Researcher: Which surface does this nanobody cover on its target, an HMA domain-containing protein from Pseudomonadota?

Target: MIFFIIGALPNAIAWAQESTTTVIQVDGLSCPFCTYGLEKQLKKVVGVGSVSIDMKEGKATITMQQSVDDSVLRQAVEKAGFTARNISHR

Starting nanobody: DVQLQESGGGSVQAGGSLTLSCTASGLSVGFPLMGWYRQAPGKERELIATIDSDRDADYKDSVQGRFIITRDNTGDNTKSTVTLQMNRLKPEDTAVYYCNTVSALTKTETWGQGTRVTVSS

Folding the sequences together gives this model.
Amino acid sequence: MIFFIIGALPNAIAWAQESTTTVIQVDGLSCPFCTYGLEKQLKKVVGVGSVSIDMKEGKATITMQQSVDDSVLRQAVEKAGFTARNISHR
Amino acid sequence: DVQLQESGGGSVQAGGSLTLSCTASGLSVGFPLMGWYRQAPGKERELIATIDSDRDADYKDSVQGRFIITRDNTGDNTKSTVTLQMNRLKPEDTAVYYCNTVSALTKTETWGQGTRVTVSS
Repeated sequence: MIFFIIGALPNAIAWAQESTTTVIQVDGLSCPFCTYGLEKQLKKVVGVGSVSIDMKEGKATITMQQSVDDSVLRQAVEKAGFTARNISHR
Repeated sequence: DVQLQESGGGSVQAGGSLTLSCTASGLSVGFPLMGWYRQAPGKERELIATIDSDRDADYKDSVQGRFIITRDNTGDNTKSTVTLQMNRLKPEDTAVYYCNTVSALTKTETWGQGTRVTVSS
């Protein structure tokens, strides 16, 4: 009996995306104007949902609706004038 | 480090126009967010316009539609000139206008000396 196994249509798993949380450690977040500039650049990245910046800990926490290469995130941080030290996906 | 040179302030009658300019030099990495603040007598300094490295601008509601910020980047990522075109000026626009950016070296805000704008009725 073939293929109850073929009935695993990929439509539920291949095209669905789950939100993920990414934490970026950022050097140089020392002022509200700085955090605004960083938030603005991160929100331009396709697939970024929300951006939360903790200036005290030097962290940008983003939710992502689709996979984004770490190099794209680093570029956005650099456009804002900062350096990404570490990028952690959760 | 970053140096800011402002110009273009002056006196104008209500309804008039002025163009402010701010040249940032000594930029070392990218073209960070640059902004215009203003401080009216007896008031706190307020952010009125910003422009980022992609030349995307944001405005405070009180100046939206009247002020236009633009940016020209020159030199090998070391110099940026930001212009604030101020149209349909009102007496309440009277203030000292400050350009700012973030220093890549110190990671703190750097400010110009300010340029005075006076709008008379």

Modeller: It covers a helical face and neighbouring loops. The target offers an aromatic patch at Phe33 and Tyr36, positive charges at Lys40, Lys44 and Lys79, and loop backbone around Ser30 and Gly81. Numbering is sequential along each chain, not an antibody scheme. All structures and binding outcomes here are computed, not measured.

Researcher: Does the binder gain or lose affinity with threonine 50 to tyrosine, alanine 57 to proline and lysine 107 to arginine?

Modeller: It gains predicted affinity, and this variant becomes the parent for further swaps. In CDR2, Thr50 meets only target Tyr36, whereas the tyrosine ring also reaches Phe33. In CDR3, Arg107 keeps lysine's contacts with target Gly28 and Ser30 and adds a hydrogen bond to the Asp27 backbone. Pro57, like alanine, only grazes target Lys40. Fuller aromatic packing may help, but no swap can be credited alone.

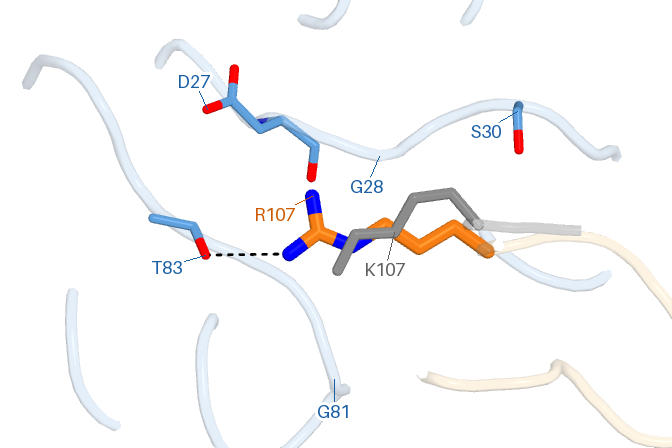
Binder lysine 107 to arginine near target Asp27, Gly28 and Ser30, with the old side chain gray, the new orange and target residues blue. Dashes in these pictures mark polar contacts in a single prediction; the description keeps to bonds found in a majority of the models.

Researcher: With methionine 34 to phenylalanine, is binding tightened or loosened?

Modeller: Tightened, by the look of the prediction, so this becomes the parent. Either side chain at this CDR1 position only brushes target Phe33. Elsewhere, binder Pro32 gains contact with target Ala80, and binder Arg107 trades target Asp27 for Gly81 and Phe82, while binder Glu109 leaves Phe33. The ring may act indirectly, by adjusting how the loops sit.

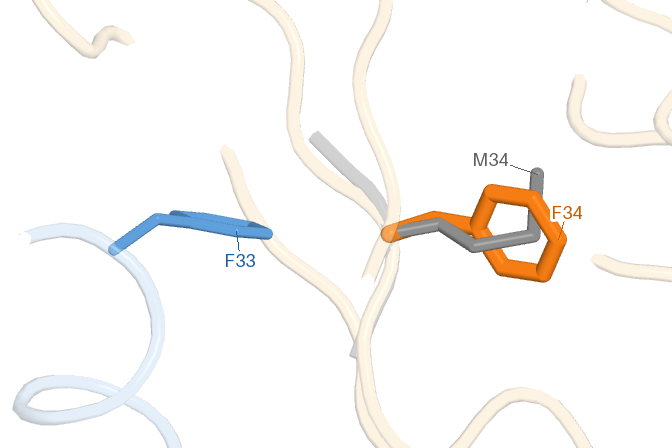
Binder methionine 34 to phenylalanine, with target Phe33.

Researcher: How would you describe the impact of leucine 33 to phenylalanine, glycine 35 to tyrosine and glutamate 109 to tryptophan?

Modeller: Strongly negative, the prediction says. In the parent, CDR1's Leu33 rests against target Phe33, Tyr36 and Gly37, Gly35 lies near that phenylalanine, and CDR3's Glu109 meets target Cys31. All three swaps add bulk, so crowding is plausible, but the variant has no reliable bound structure to inspect.

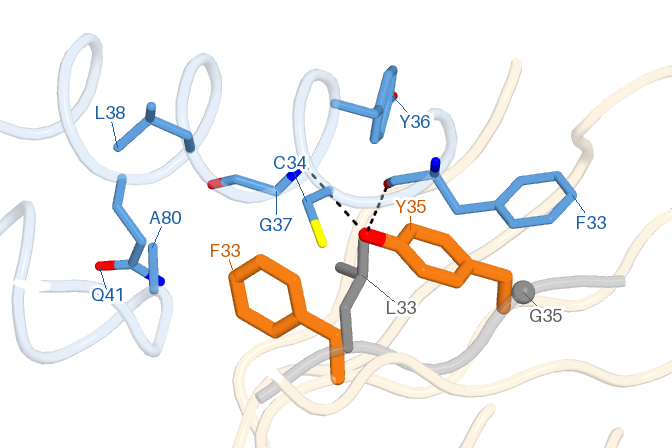
Binder leucine 33 to phenylalanine and glycine 35 to tyrosine, near target Phe33, Tyr36 and Gly37.

Researcher: Should I expect proline 32 to isoleucine, leucine 33 to phenylalanine and asparagine 100 to alanine to boost binding?

Modeller: No, expect a steep decline. Ile32 loses proline's packing against target Ala80 and Gly81. The binder's new Phe33 reaches target Ala80 but gives up Tyr36, and Ala100 in CDR3 scarcely reaches target Phe33, which asparagine covers. Together they seem to weaken the fit around the aromatic patch.

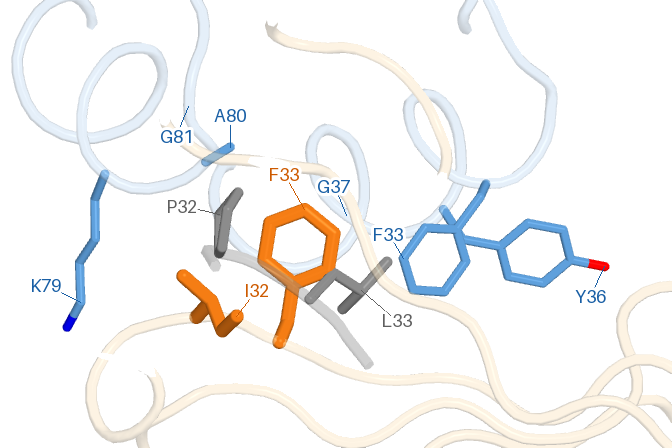
Binder leucine 33 to phenylalanine and proline 32 to isoleucine, near target Phe33, Tyr36, Ala80 and Gly81.

Researcher: Would phenylalanine 34 to methionine, tyrosine 50 to threonine and arginine 107 to lysine count as affinity maturation?

Modeller: No, they sharply erode predicted affinity. Thr50 keeps target Tyr36 but loses Phe33 and Lys40. Lys107 contacts target Gly28 and Ser30 but lacks arginine's links to Gly81, Phe82 and Thr83. This is the starting binder plus Pro57, so that proline alone cannot account for the parent's advantage.

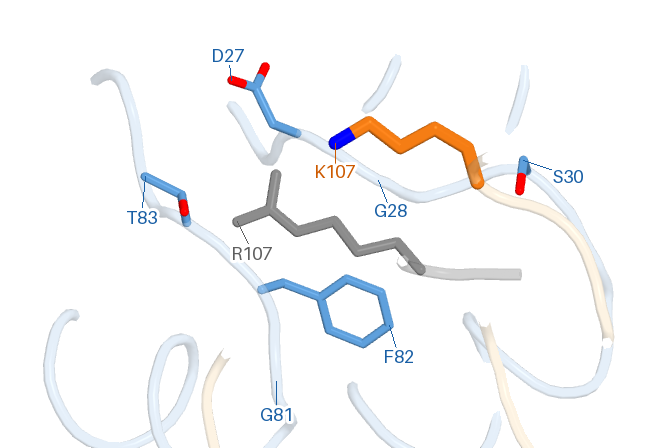
Binder arginine 107 to lysine, near target Gly28, Ser30, Gly81, Phe82 and Thr83.

Researcher: Tell me whether the tyrosine 50 to histidine variant gains or loses affinity.

Modeller: It loses predicted affinity. Histidine still meets target Phe33 and Tyr36, but no longer Lys40. Binder Asp52 also loses its salt bridge to that lysine, and binder Arg107 lets go of target Gly81 and Phe82. The longer tyrosine may better span the aromatic and charged patches.

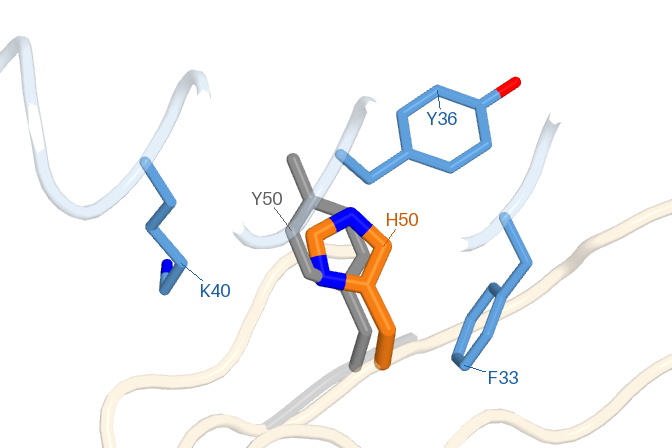
Binder tyrosine 50 to histidine, with target Phe33, Tyr36 and Lys40.

Researcher: Do leucine 33 to proline, serine 53 to glycine and asparagine 100 to glutamine tighten or loosen binding?

Modeller: They loosen it greatly in the model, leaving no dependable pose. The parent's Leu33 and Asn100 both lie against target Phe33, while its Ser53 only skims target Gln41 and Lys79. Proline restricts the backbone and glycine frees it, so loop shape may suffer along with packing.

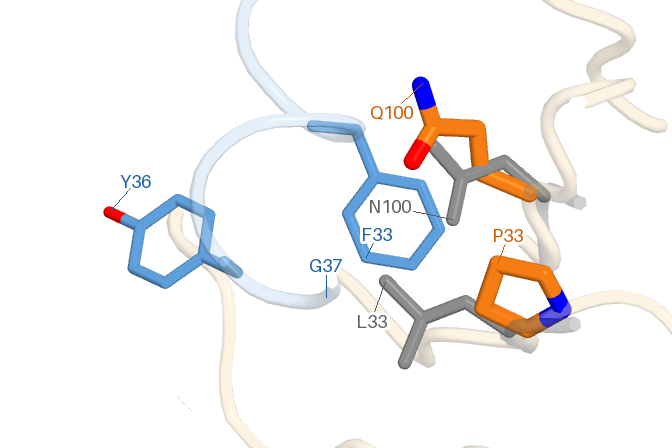
Binder leucine 33 to proline and asparagine 100 to glutamine, overlaid on the parent's pose near target Phe33, Tyr36 and Gly37.

Researcher: What is the impact of aspartate 52 to asparagine, asparagine 100 to proline and arginine 107 to lysine?

Modeller: Very negative, as computed, with no trustworthy pose. In the parent, CDR2's Asp52 forms salt bridges with target Lys40 and Lys44, which neutral asparagine cannot do. The other swaps put contacts with target Phe33 and the Gly81 loop at risk, so the cause may be shared.

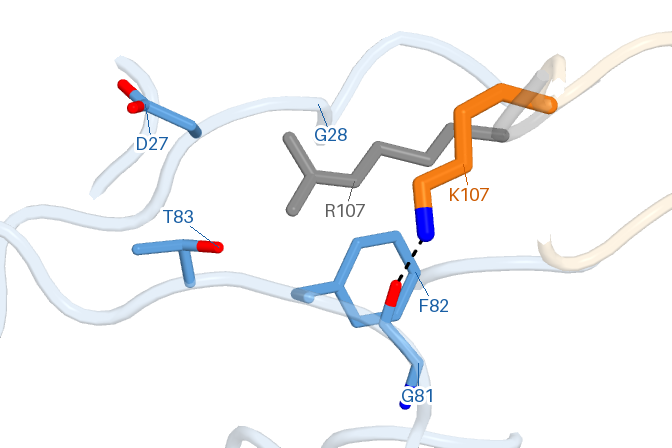
Binder arginine 107 to lysine, near target Asp27, Gly81, Phe82 and Thr83.

Researcher: Should I expect a boost from aspartate 52 to serine alone?

Modeller: No, expect a large decline. Binder Asp52 pairs with two target lysines and hydrogen-bonds to Gln41, whereas the serine variant cannot be placed with confidence. Serine can hydrogen-bond too, but is shorter and uncharged, suggesting that the carboxylate matters here.

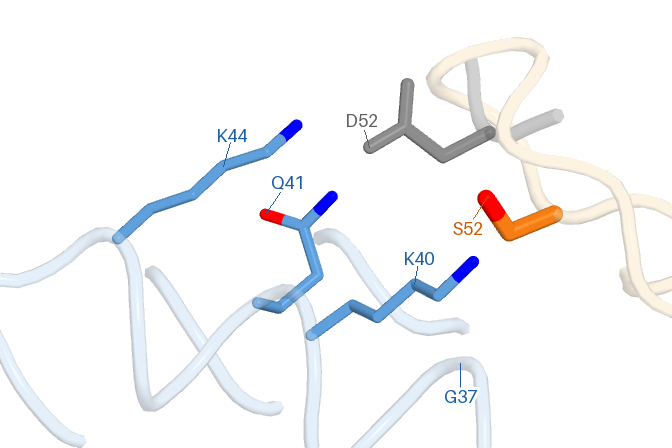
Binder aspartate 52 to serine, near target Lys40, Gln41 and Lys44.

Researcher: Would aspartate 58 to glutamate be an affinity-maturing swap?

Modeller: No, it erodes modelled affinity. Glutamate keeps this CDR2 position's salt bridge to target Lys40 and adds packing there. However, binder Tyr50 loses its packing on that lysine, Asp52 its bridge to it, and Leu33 its contact with target Tyr36. The extra methylene seems to disturb an arrangement shared among neighbours.

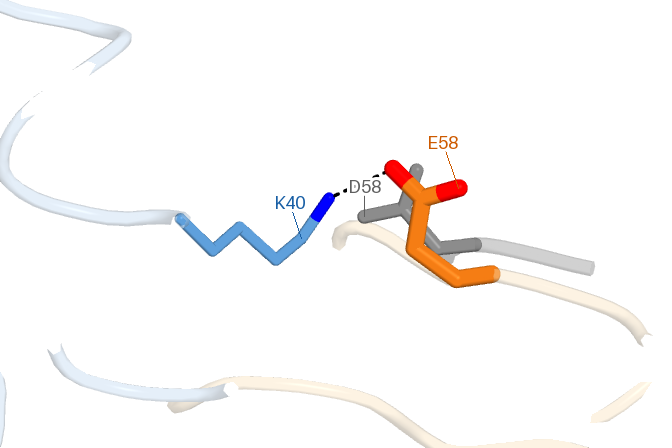
Binder aspartate 58 to glutamate, with target Lys40.

Researcher: Is affinity gained or lost with proline 32 to phenylalanine, aspartate 58 to serine and asparagine 100 to aspartate?

Modeller: A heavy loss is predicted, and no convincing complex emerges. The swaps replace the proline lying against target Ala80 and Gly81, remove a charge partner of Lys40, and put an acid where asparagine meets nonpolar Phe33. Any of these could contribute.

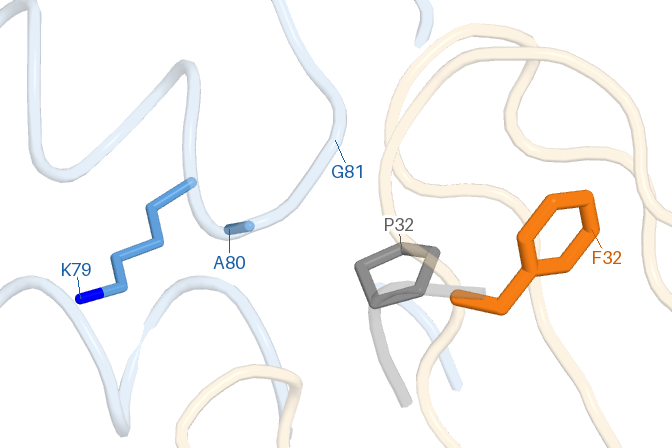
Binder proline 32 to phenylalanine, overlaid on the parent's pose near target Lys79, Ala80 and Gly81.

Researcher: With aspartate 54 to asparagine, is binding tightened or loosened?

Modeller: Much loosened, going by the prediction, and the pose becomes uncertain. Asp54 in CDR2 bridges target Lys44 and Lys79. Asparagine is nearly the same size but neutral, which points to charge as the important feature.

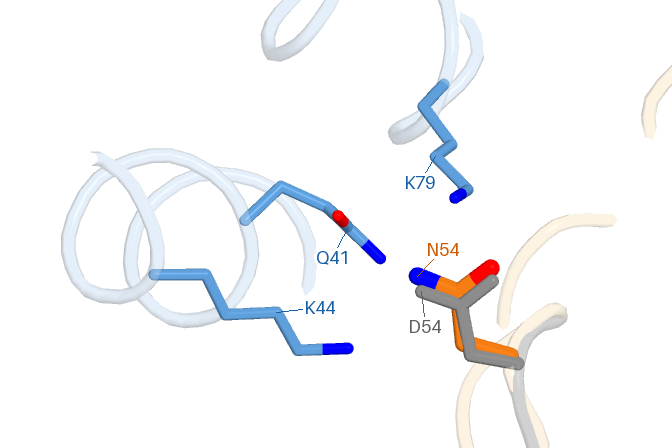
Binder aspartate 54 to asparagine, overlaid on the parent's pose near target Gln41, Lys44 and Lys79.

Researcher: How would you describe the effect of aspartate 52 to proline, serine 53 to arginine and aspartate 54 to glutamate?

Modeller: Severely negative in the model, with no reliable placement. The parent's two aspartates engage target Lys40, Lys44 and Lys79 between them. Removing one acid, lengthening the other and placing a positive charge between them probably spoils that match.

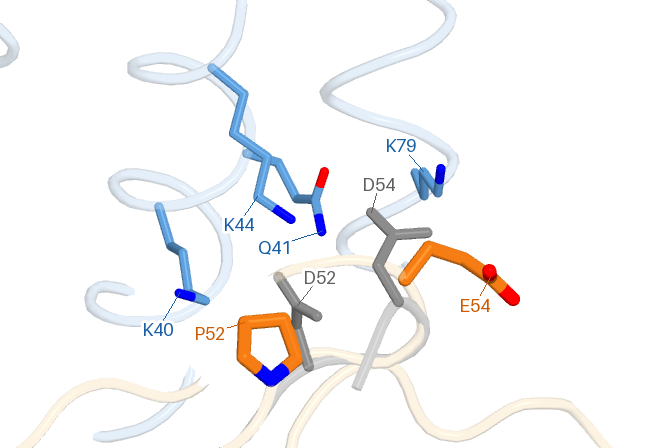
Binder aspartate 52 to proline and aspartate 54 to glutamate, overlaid on the parent's pose near target Lys40, Lys44 and Lys79.

Researcher: Should leucine 33 to alanine, aspartate 54 to tyrosine and valine 102 to tryptophan boost binding?

Modeller: No, a major drop is expected. Alanine shortens a side chain on the aromatic patch, and tyrosine cannot form Asp54's salt bridges. Tryptophan may be too large where CDR3's Val102 meets target Phe33 and Cys34. Without a credible pose, these explanations remain inferences.

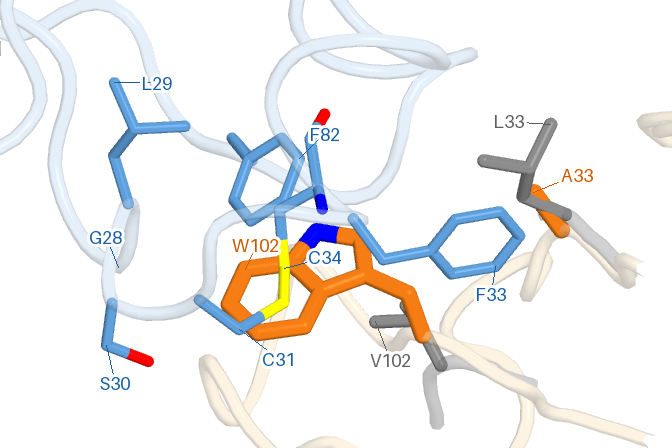
Binder valine 102 to tryptophan and leucine 33 to alanine, overlaid on the parent's pose near target Cys31, Phe33 and Cys34.

Researcher: Would phenylalanine 34 to tyrosine, aspartate 54 to asparagine and aspartate 58 to glutamate mature affinity?

Modeller: No, computed affinity falls steeply, and the binding geometry is unresolved. The aspartate swaps alter partners of the target's lysines, and each is unfavorable alone. Binder Phe34 makes little direct contact, and the effect of adding a hydroxyl cannot be separated out.

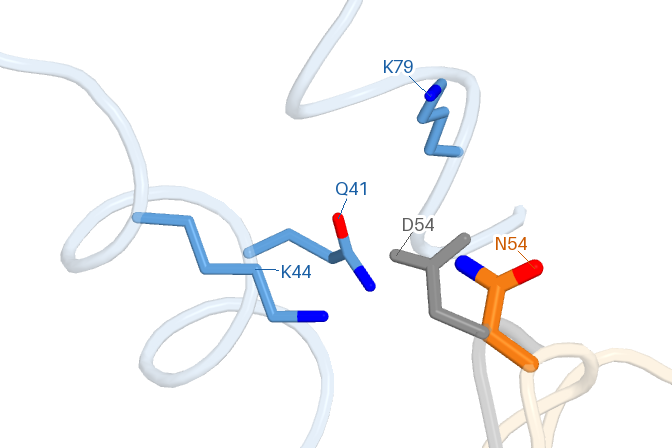
Binder aspartate 54 to asparagine, with target Gln41, Lys44 and Lys79.

Researcher: Tell me whether affinity rises or falls with leucine 33 to histidine, tyrosine 50 to arginine and aspartate 58 to arginine.

Modeller: It is predicted to fall a long way, with no well-defined complex. More polar side chains replace two that cover target Phe33 and Tyr36. Both arginines also replace partners of target Lys40, which would probably repel them.

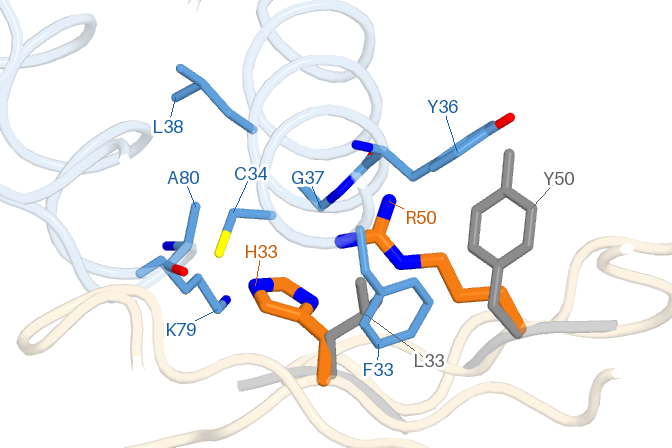
Binder tyrosine 50 to arginine and leucine 33 to histidine, overlaid on the parent's pose near target Phe33, Tyr36 and Gly37.

Researcher: Which design is best overall?

Modeller: The parent carrying Phe34, Tyr50, Pro57 and Arg107. It is predicted to bind far better than the starting nanobody, with a confidently modelled interface.

Its sequence: DVQLQESGGGSVQAGGSLTLSCTASGLSVGFPLFGWYRQAPGKERELIAYIDSDRDPDYKDSVQGRFIITRDNTGDNTKSTVTLQMNRLKPEDTAVYYCNTVSALTRTETWGQGTRVTVSS

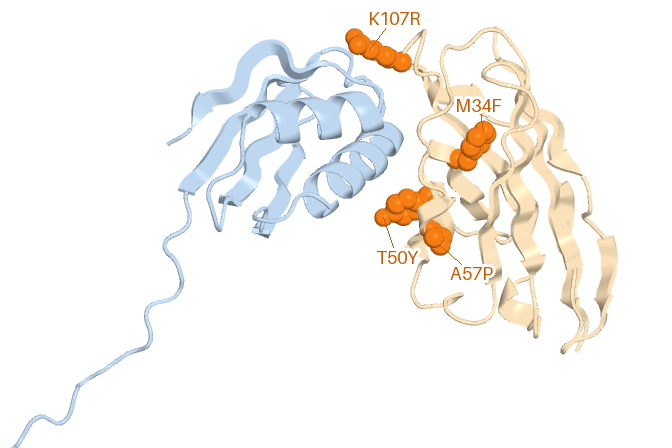
The final complex, with the target pale blue, the binder pale orange and side chains that differ from the start as orange spheres.

Researcher: What does this target want from a binder?

Modeller: The predictions favor an acidic CDR2, with aspartates at 52, 54, 56 and 58 facing target Lys40, Lys44 and Lys79. Single swaps support charge at 52 and 54 and the shorter acid at 58, while the case for Asp56 rests on contacts alone.

Around target Phe33 and Tyr36, they favor tyrosine at binder position 50, alongside modestly sized Leu33, Asn100 and Val102 and framework Tyr37 and Leu47. At the edge, binder Pro32 and the long, hydrogen-bonding Arg107 engage the target's Gly81 loop, perhaps helped indirectly by binder Phe34.

They disfavor neutralizing Asp52 or Asp54, lengthening Asp58 and shrinking Tyr50. Combined swaps also caution, less conclusively, against positive charges in CDR2 and extra bulk at binder positions 33, 35, 102 and 109.